Engineer: The target is HypA, a nickel metallochaperone for hydrogenase maturation, from the Parcubacteria group. Its sequence, possibly a single domain, is: MHDLHAADLILKLVLSKANENKLLAVKKIVLELGSVIEHGAAINPDNLAFNIKLLARSTPARNAEIVIKPAAGNSWKLAEIEGD

The starting binder is a nanobody: QVQLVESGGGLVQAGGSLRLSCAASGRTSRVKIVGWFRQAPGKEREIVGAIHRRTGSTYYADSVRGRVTISRDYAQNTVYLQMNSLKPEDTAVYYCAALRARVSFDGEIDFKTAYWGQGTQVTVSS

The predicted pose of the binder on its target:
Amino acid sequence: MHDLHAADLILKLVLSKANENKLLAVKKIVLELGSVIEHGAAINPDNLAFNIKLLARSTPARNAEIVIKPAAGNSWKLAEIEGD
Amino acid sequence: QVQLVESGGGLVQAGGSLRLSCAASGRTSRVKIVGWFRQAPGKEREIVGAIHRRTGSTYYADSVRGRVTISRDYAQNTVYLQMNSLKPEDTAVYYCAALRARVSFDGEIDFKTAYWGQGTQVTVSS
């Protein structure tokens, strides 16, 4: 499965941020995505979102809306989360 | 399908205290974070603080830190704003609101408002 490593790292960071801020649910995840290479290819935003949703199924982020904005450079960034 | 109703406003002398109440009714399980806001004449509405009704976690704006306490009742249907050492500058309409938290990458927290109450007037005389 492509993009699973990035999806795992992103979800772990989301859950860490939610826990630090005592949120019981994550409702929205906003990411900025540059040309991140995994397994020899640039990560596709739609595949990344799918993999995050899959990994999140048993977590407080299971129903989060995922917004991915294109960015320059070769990295991803967690811009913000929303929750309650 | 959630109603928020503020009460407890009134006229108070500088140095005094007031306790405001925010009663939630309707589908209250959807109201997890409750915030208190105020709007002084000619100014924009500003956050005073917030509480997570289920965890009890609180947030206070720097401008009121040390002078206010936000609490909840056991049933979690009412949220209170206790204001002490009131100043004429605290004169405003006070609102409660149902919120969703927004956390930036830097860890700064902000709140998006979903529902507002009608407001209650607090007037602090000198």

Numbering is sequential along each chain, with no antibody scheme. Where is the site?

Analyst: It covers the target's strand from Lys77 to Gly83, terminal Asp84, neighboring Lys27, helical Lys17 and Asn21, and the loop from Lys22 to Leu24. The binder's CDR3 pairs backbone to backbone with that strand, CDR1 meets Asp84, and CDR2 lies against Leu24 and Asp84. All structures here are computed, so read every binding effect as a prediction rather than a measurement.

Engineer: I'd welcome your opinion on whether p.Ser104Gly + p.Phe105Ala + p.Asp110Gly pushes affinity up or down.

Analyst: Up, as predicted, so this becomes the baseline. In CDR3, Ala105 gives up phenylalanine's contact with target Lys77 but keeps the backbone hydrogen bond to Ala79. Binder His52 gains a hydrogen bond to target Asp84's backbone. The glycines add no contacts, though they may let the loop settle. No single change can take the credit.

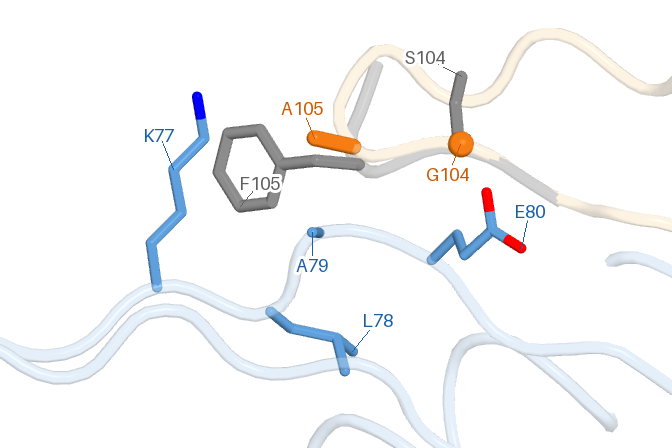
Binder p.Phe105Ala + p.Ser104Gly beside target Lys77 to Glu80, with old side chains gray, new ones orange and target residues blue. Each close-up shows one of several predicted models, with close polar atoms joined by dashes; the text follows the consensus of the predictions, so the two can differ.

Engineer: Is it correct that p.Ile33Pro + p.Ser57Asn + p.Arg100Lys outperforms the baseline?

Analyst: No, it is predicted to do far worse, with no reliable placement. The baseline's Ile33 rests against target Asp84, and its Arg100 forms a salt bridge with target Glu82. Lysine keeps the charge with less reach, while proline may distort CDR1.

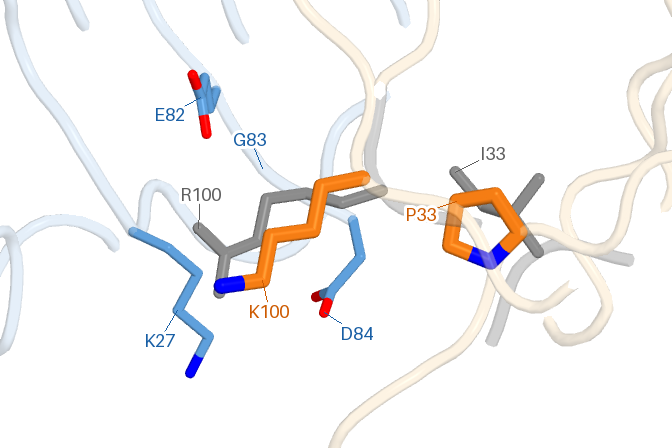
Binder p.Arg100Lys + p.Ile33Pro near target Lys27, Glu82, Gly83 and Asp84.

Engineer: Rate p.Arg54Ile + p.Val103Ile + p.Lys112Thr: helps, hurts, or neutral?

Analyst: Neutral in the predictions, so the baseline stays. Ile54 in CDR2 still touches target Leu24, and Ile103 keeps valine's contacts with target Asn21 and Ile81. Thr112 only grazes target Glu82, losing a salt bridge but also a positive charge near target Lys28. Those effects may cancel.

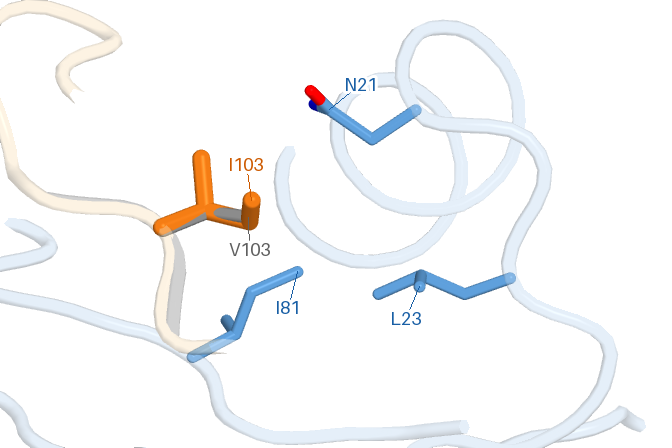
Binder p.Val103Ile beside target Asn21, Leu23 and Ile81.

Engineer: Does p.Val103Ile + p.Lys112Thr alone move affinity up or down?

Analyst: Neither way, the modeling suggests. Both residues behave as in the previous round. Keeping binder Arg54 makes no evident difference, so target Leu24 seems content with either arginine's hydrocarbon stem or isoleucine.

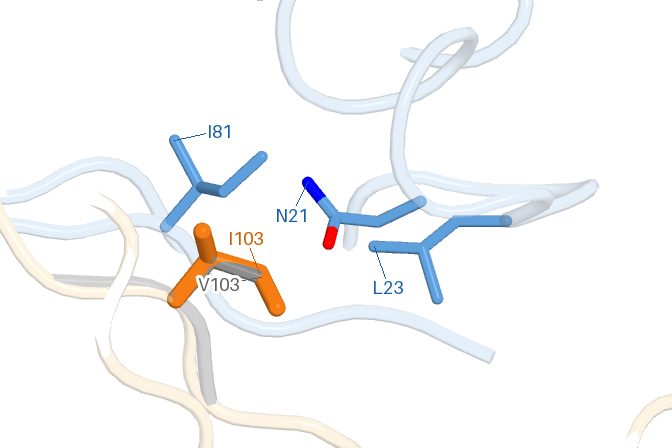
Binder p.Val103Ile with target Asn21, Leu23 and Ile81.

Engineer: Would p.Arg100Ser + p.Ala101Ser + p.Gly104Ala beat the baseline?

Analyst: No, predicted binding is much weaker. Ser100 hydrogen-bonds to target Glu82, but loses the salt bridge and arginine's packing along Lys27, Glu82 and Gly83. Ser101 keeps its backbone bond to target Gly83 while losing Leu23, and Ala104 stays peripheral. Losing the long, charged side chain is the likeliest cause.

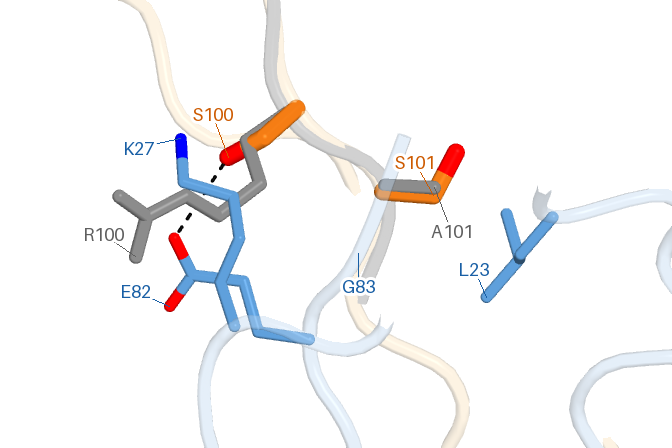
Binder p.Arg100Ser + p.Ala101Ser near target Leu23, Lys27, Glu82 and Gly83.

Engineer: How would you rate p.His52Ile + p.Arg102Tyr?

Analyst: It hurts badly in the predictions, leaving no credible complex. Isoleucine cannot supply His52's side-chain hydrogen bond to target Asp84. Binder Arg102 lies across target Glu80 and Glu82, with a salt bridge to Glu80 that uncharged tyrosine cannot replace. Either loss could matter.

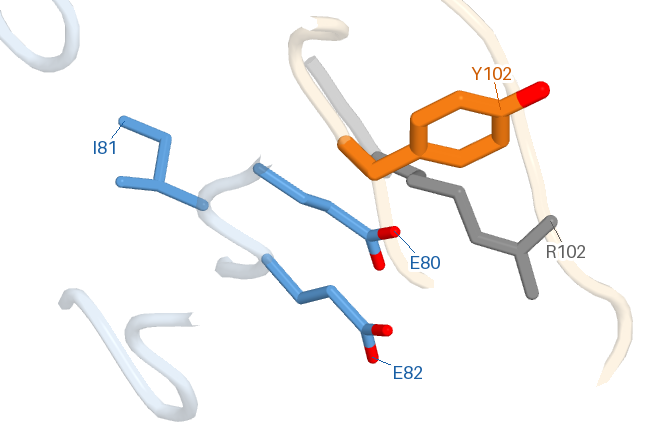
Binder p.Arg102Tyr beside target Glu80, Ile81 and Glu82.

Engineer: Which way does p.His52Tyr + p.Ser57Trp + p.Val103Tyr push affinity?

Analyst: Far down, by prediction, and the binder's placement becomes uncertain. In the baseline, His52 sits by target Leu24 and Asp84, Ser57 brushes target Lys22, and Val103 nestles against target Asn21 and Ile81. Larger aromatic groups at all of them may crowd the interface.

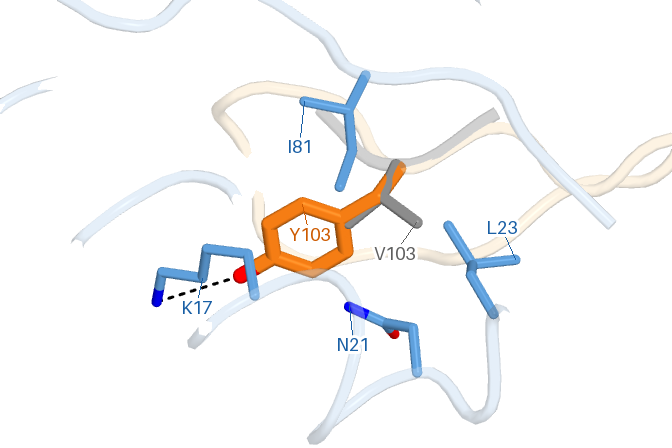
Binder p.Val103Tyr near target Lys17, Asn21, Leu23 and Ile81.

Engineer: Is p.Val103Asn + p.Gly104Asn + p.Lys112Arg an improvement on the baseline?

Analyst: No, it is expected to be far worse, with no dependable binding arrangement. Asn103 would put a polar amide against the target's hydrophobic Ile81, and Asn104 would restrict a flexible glycine position. Arg112 preserves the charge that pairs with target Glu82, so I suspect the asparagines more.

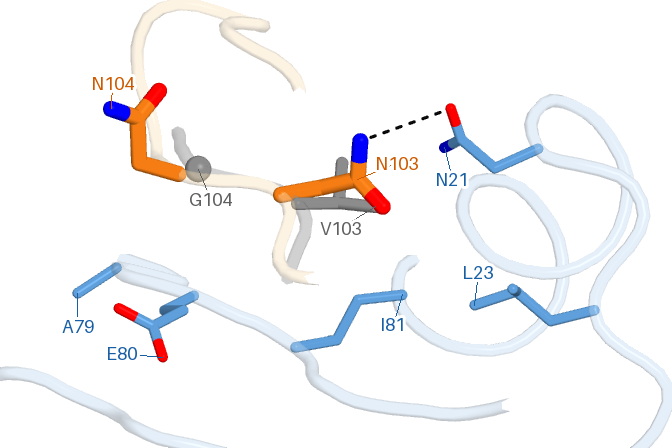
Binder p.Val103Asn + p.Gly104Asn near target Asn21, Leu23 and Ala79 to Ile81.

Engineer: Does p.Ile33Thr + p.Arg100Phe + p.Ala101Val help, hurt, or do neither?

Analyst: It hurts severely in the modeling, which finds no convincing fit. Phe100 cannot form a salt bridge with target Glu82, Thr33 shrinks the side chain beside target Asp84, and Val101 adds bulk by target Leu23. Their shares cannot be separated.

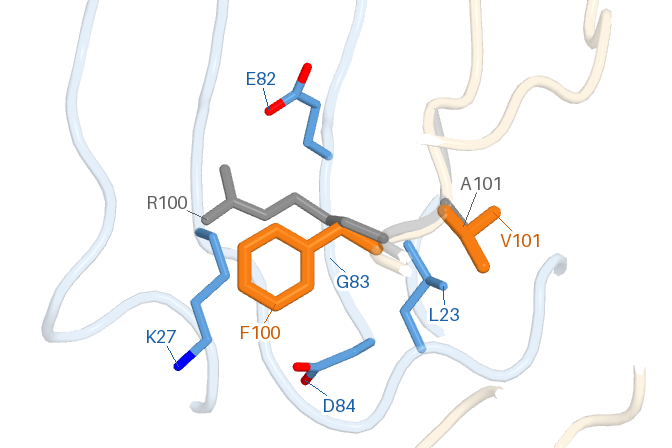
Binder p.Ala101Val + p.Arg100Phe near target Leu23, Lys27 and Glu82 to Asp84.

Engineer: What's your view of p.Val103Ile + p.Ala114Leu, up or down?

Analyst: Predicted affinity goes up, making this the baseline. The contacts don't explain it: Ile103 keeps the same target partners, Leu114 makes no lasting target contact, and binder His52 loses its hydrogen bond. Leu114 might support CDR3's shape, but it is never tested alone.

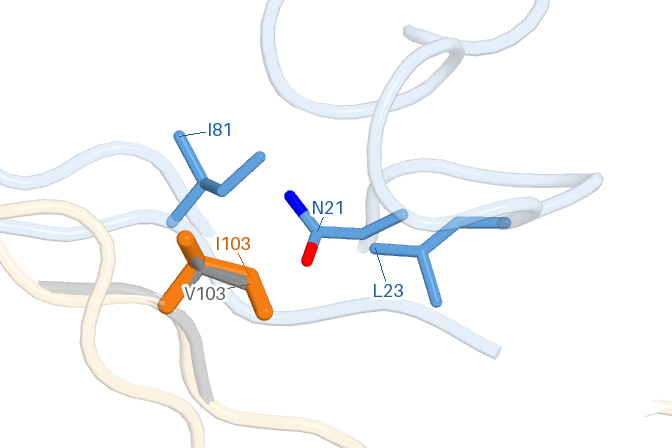
Binder p.Val103Ile next to target Asn21, Leu23 and Ile81.

Engineer: Is it correct that p.Arg54Ile + p.Lys112Thr outperforms this baseline?

Analyst: No, predicted performance is on par. Ile54 holds on to target Leu24, while Thr112 scarcely reaches target Glu82. Binder Arg102 also loses its salt bridge to Glu82 and Arg100 loses some packing, perhaps offset by His52 regaining its bond to target Asp84.

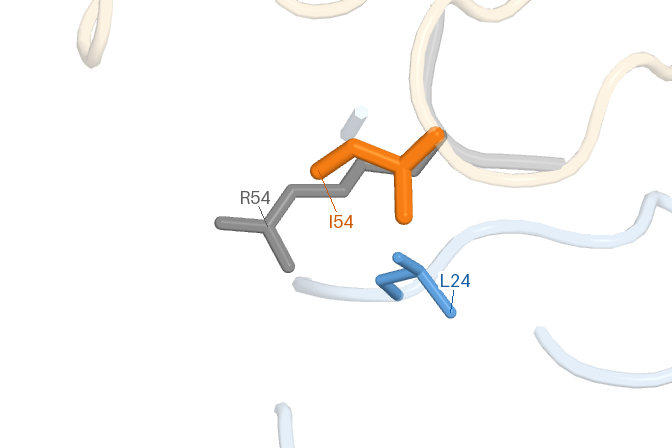
Binder p.Arg54Ile beside target Leu24.

Engineer: Rate p.Ile33Asp + p.Ile109Leu + p.Lys112Tyr.

Analyst: It is predicted to hurt greatly, and no trustworthy complex emerges. Asp33 would bring a negative charge up to target Asp84, plausibly repelling it. Tyr112 replaces the salt bridge to target Glu82 with bulk. Leu109 is a mild change at a position that just skims target Asn21.

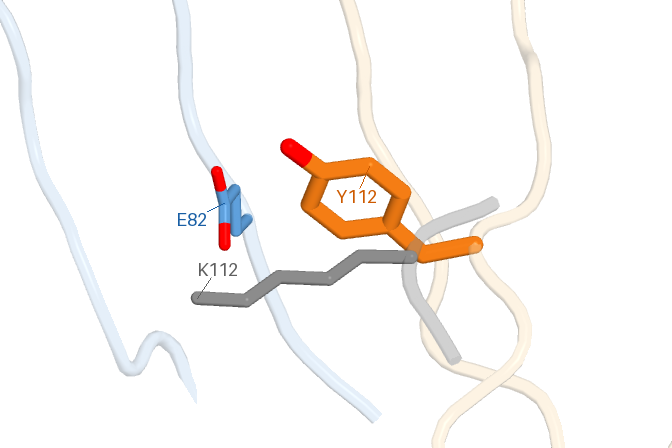
Binder p.Lys112Tyr beside target Glu82.

Engineer: Does p.Ser29Phe + p.Val34Met + p.Lys112Thr raise or lower affinity?

Analyst: Neither, judging by the predictions. The CDR1 positions stay clear of the target before and after. Thr112 swaps the salt bridge with target Glu82 for a hydrogen bond. Binder His52 recovers its bond to target Asp84, while Arg102 loses its salt bridges to target Glu80 and Glu82, so those particular pairings look dispensable.

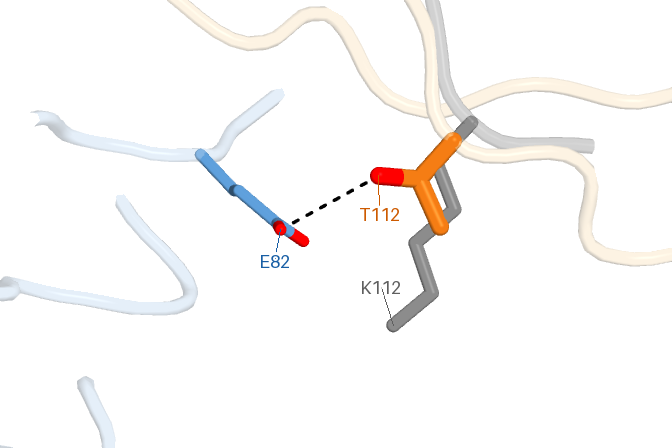
Binder p.Lys112Thr with target Glu82.

Engineer: Does p.Ile33Leu + p.Leu99Phe + p.Ile109Leu do better than the baseline?

Analyst: No, its predicted binding is weaker. Leu33 still meets target Asp84, Phe99 finds no steady partner, and Leu109 remains marginal at target Asn21. However, binder Arg100 loses packing against target Glu82 and Gly83. The altered shapes nearby may nudge it aside.

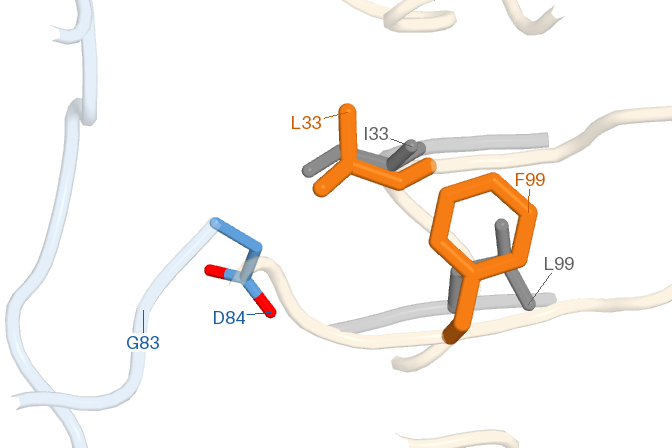
Binder p.Ile33Leu + p.Leu99Phe near target Gly83 and Asp84.

Engineer: Helps, hurts, or neutral for p.Arg100Ile + p.Ala101Val + p.Ile103Phe?

Analyst: Hurts, the predictions say. Val101 adds contact with target Leu23, and Phe103 with Lys17 and Leu23. But Ile100, though it packs where arginine did, has no salt bridge to target Glu82. Binder Arg102 loses its bridge to target Glu80, and Ala105 its packing against target Ala79. Extra hydrophobic contact apparently doesn't cover those losses.

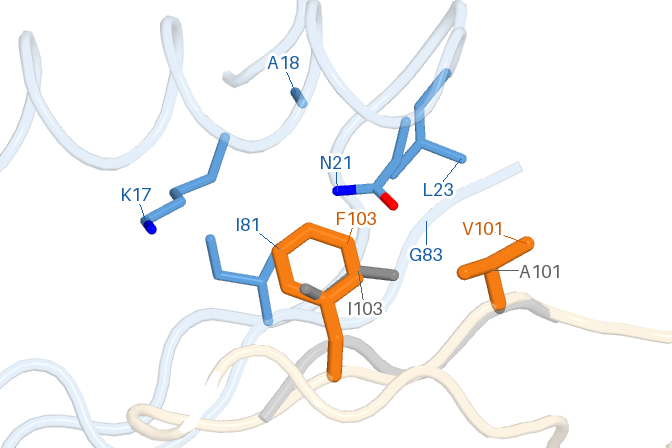
Binder p.Ile103Phe + p.Ala101Val near target Lys17, Asn21, Leu23, Ile81 and Gly83.

Engineer: I'd welcome your opinion on p.Leu99Ala + p.Lys112Thr + p.Thr113Val.

Analyst: Computed affinity rises, and this becomes the baseline. Thr112 both touches and hydrogen-bonds to target Glu82, although binder Arg102 loses its salt bridge there. Target Asp84 gains light contact from Ala99, packing from Arg100 and the hydrogen bond from His52. Val113 stays off the target. Since earlier p.Lys112Thr variants are neutral, its companions probably contribute, perhaps with smaller Ala99 making room around Asp84.

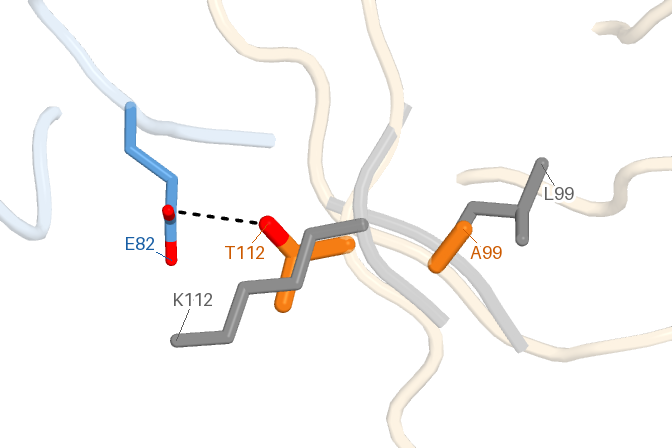
Binder p.Lys112Thr + p.Leu99Ala near target Glu82.

Engineer: Is it correct that p.Ile33Phe + p.Ala101Gly + p.Ile103Lys outperforms that baseline?

Analyst: No, it falls far below in the predictions, without a well-defined complex. Lys103 would place a charge against the target's hydrophobic Ile81. Gly101 may loosen the backbone that bonds to target Gly83, and Phe33 may crowd target Asp84.

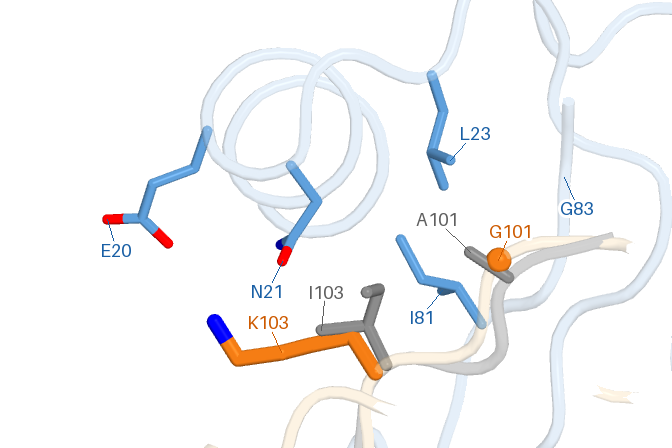
Binder p.Ile103Lys + p.Ala101Gly near target Glu20, Asn21, Leu23, Ile81 and Gly83.

Engineer: Rate p.Ile103Val + p.Ala105Phe.

Analyst: Neutral, as modeled, so the baseline stands. Phe105 spreads over target Leu13, Lys17 and Leu78 to Ile81, while Val103 trades packing against Ile81 for Lys17. Both keep their backbone hydrogen bonds. The broader contact brings no net gain, and it suggests phenylalanine at 105 is not a liability in itself.

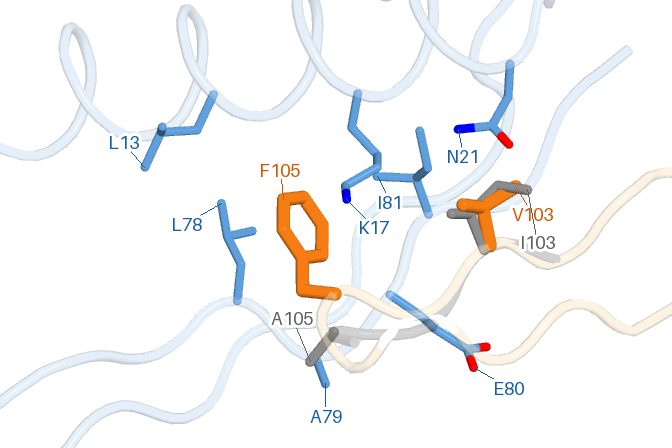
Binder p.Ala105Phe + p.Ile103Val near target Leu13, Lys17, Asn21 and Leu78 to Ile81.

Engineer: Which design is best overall?

Analyst: The one carrying p.Leu99Ala + p.Val103Ile + p.Ser104Gly + p.Phe105Ala + p.Asp110Gly + p.Lys112Thr + p.Thr113Val + p.Ala114Leu, all in CDR3. It is predicted to bind far better than the start, with a confidently modeled interface. Its sequence is: QVQLVESGGGLVQAGGSLRLSCAASGRTSRVKIVGWFRQAPGKEREIVGAIHRRTGSTYYADSVRGRVTISRDYAQNTVYLQMNSLKPEDTAVYYCAAARARIGADGEIGFTVLYWGQGTQVTVSS

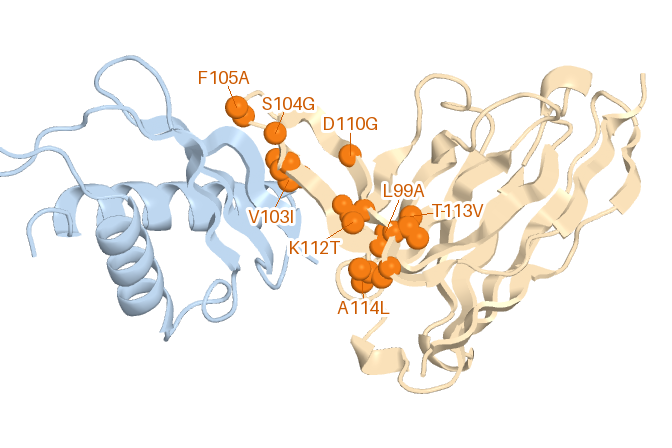
The whole final complex, with the target pale blue, the binder pale orange and side chains that differ from the start as orange spheres.

Engineer: So what does this target want from a binder?

Analyst: The predictions favor backbone pairing of binder positions 101, 103 and 105 with target Gly83, Ile81 and Ala79. They favor alanine at 101 and a branched hydrophobic residue, valine or isoleucine, at 103, while 105 accepts alanine or phenylalanine. Keep binder Arg100 for its salt bridge to target Glu82, and Arg102 across Glu80 and Glu82. Keep binder Ile33 and His52 around target Asp84, with alanine nearby at 99. There is more freedom at binder 54, where arginine or isoleucine meets target Leu24, and at 112, where lysine or threonine serves Glu82.

Avoid replacing Arg100, putting polar, charged or aromatic residues at 103, setting an acid against target Asp84, or loading CDR2 with large rings. These warnings come from combined changes, so each is an inference, and additional contacts alone do not ensure better predicted binding.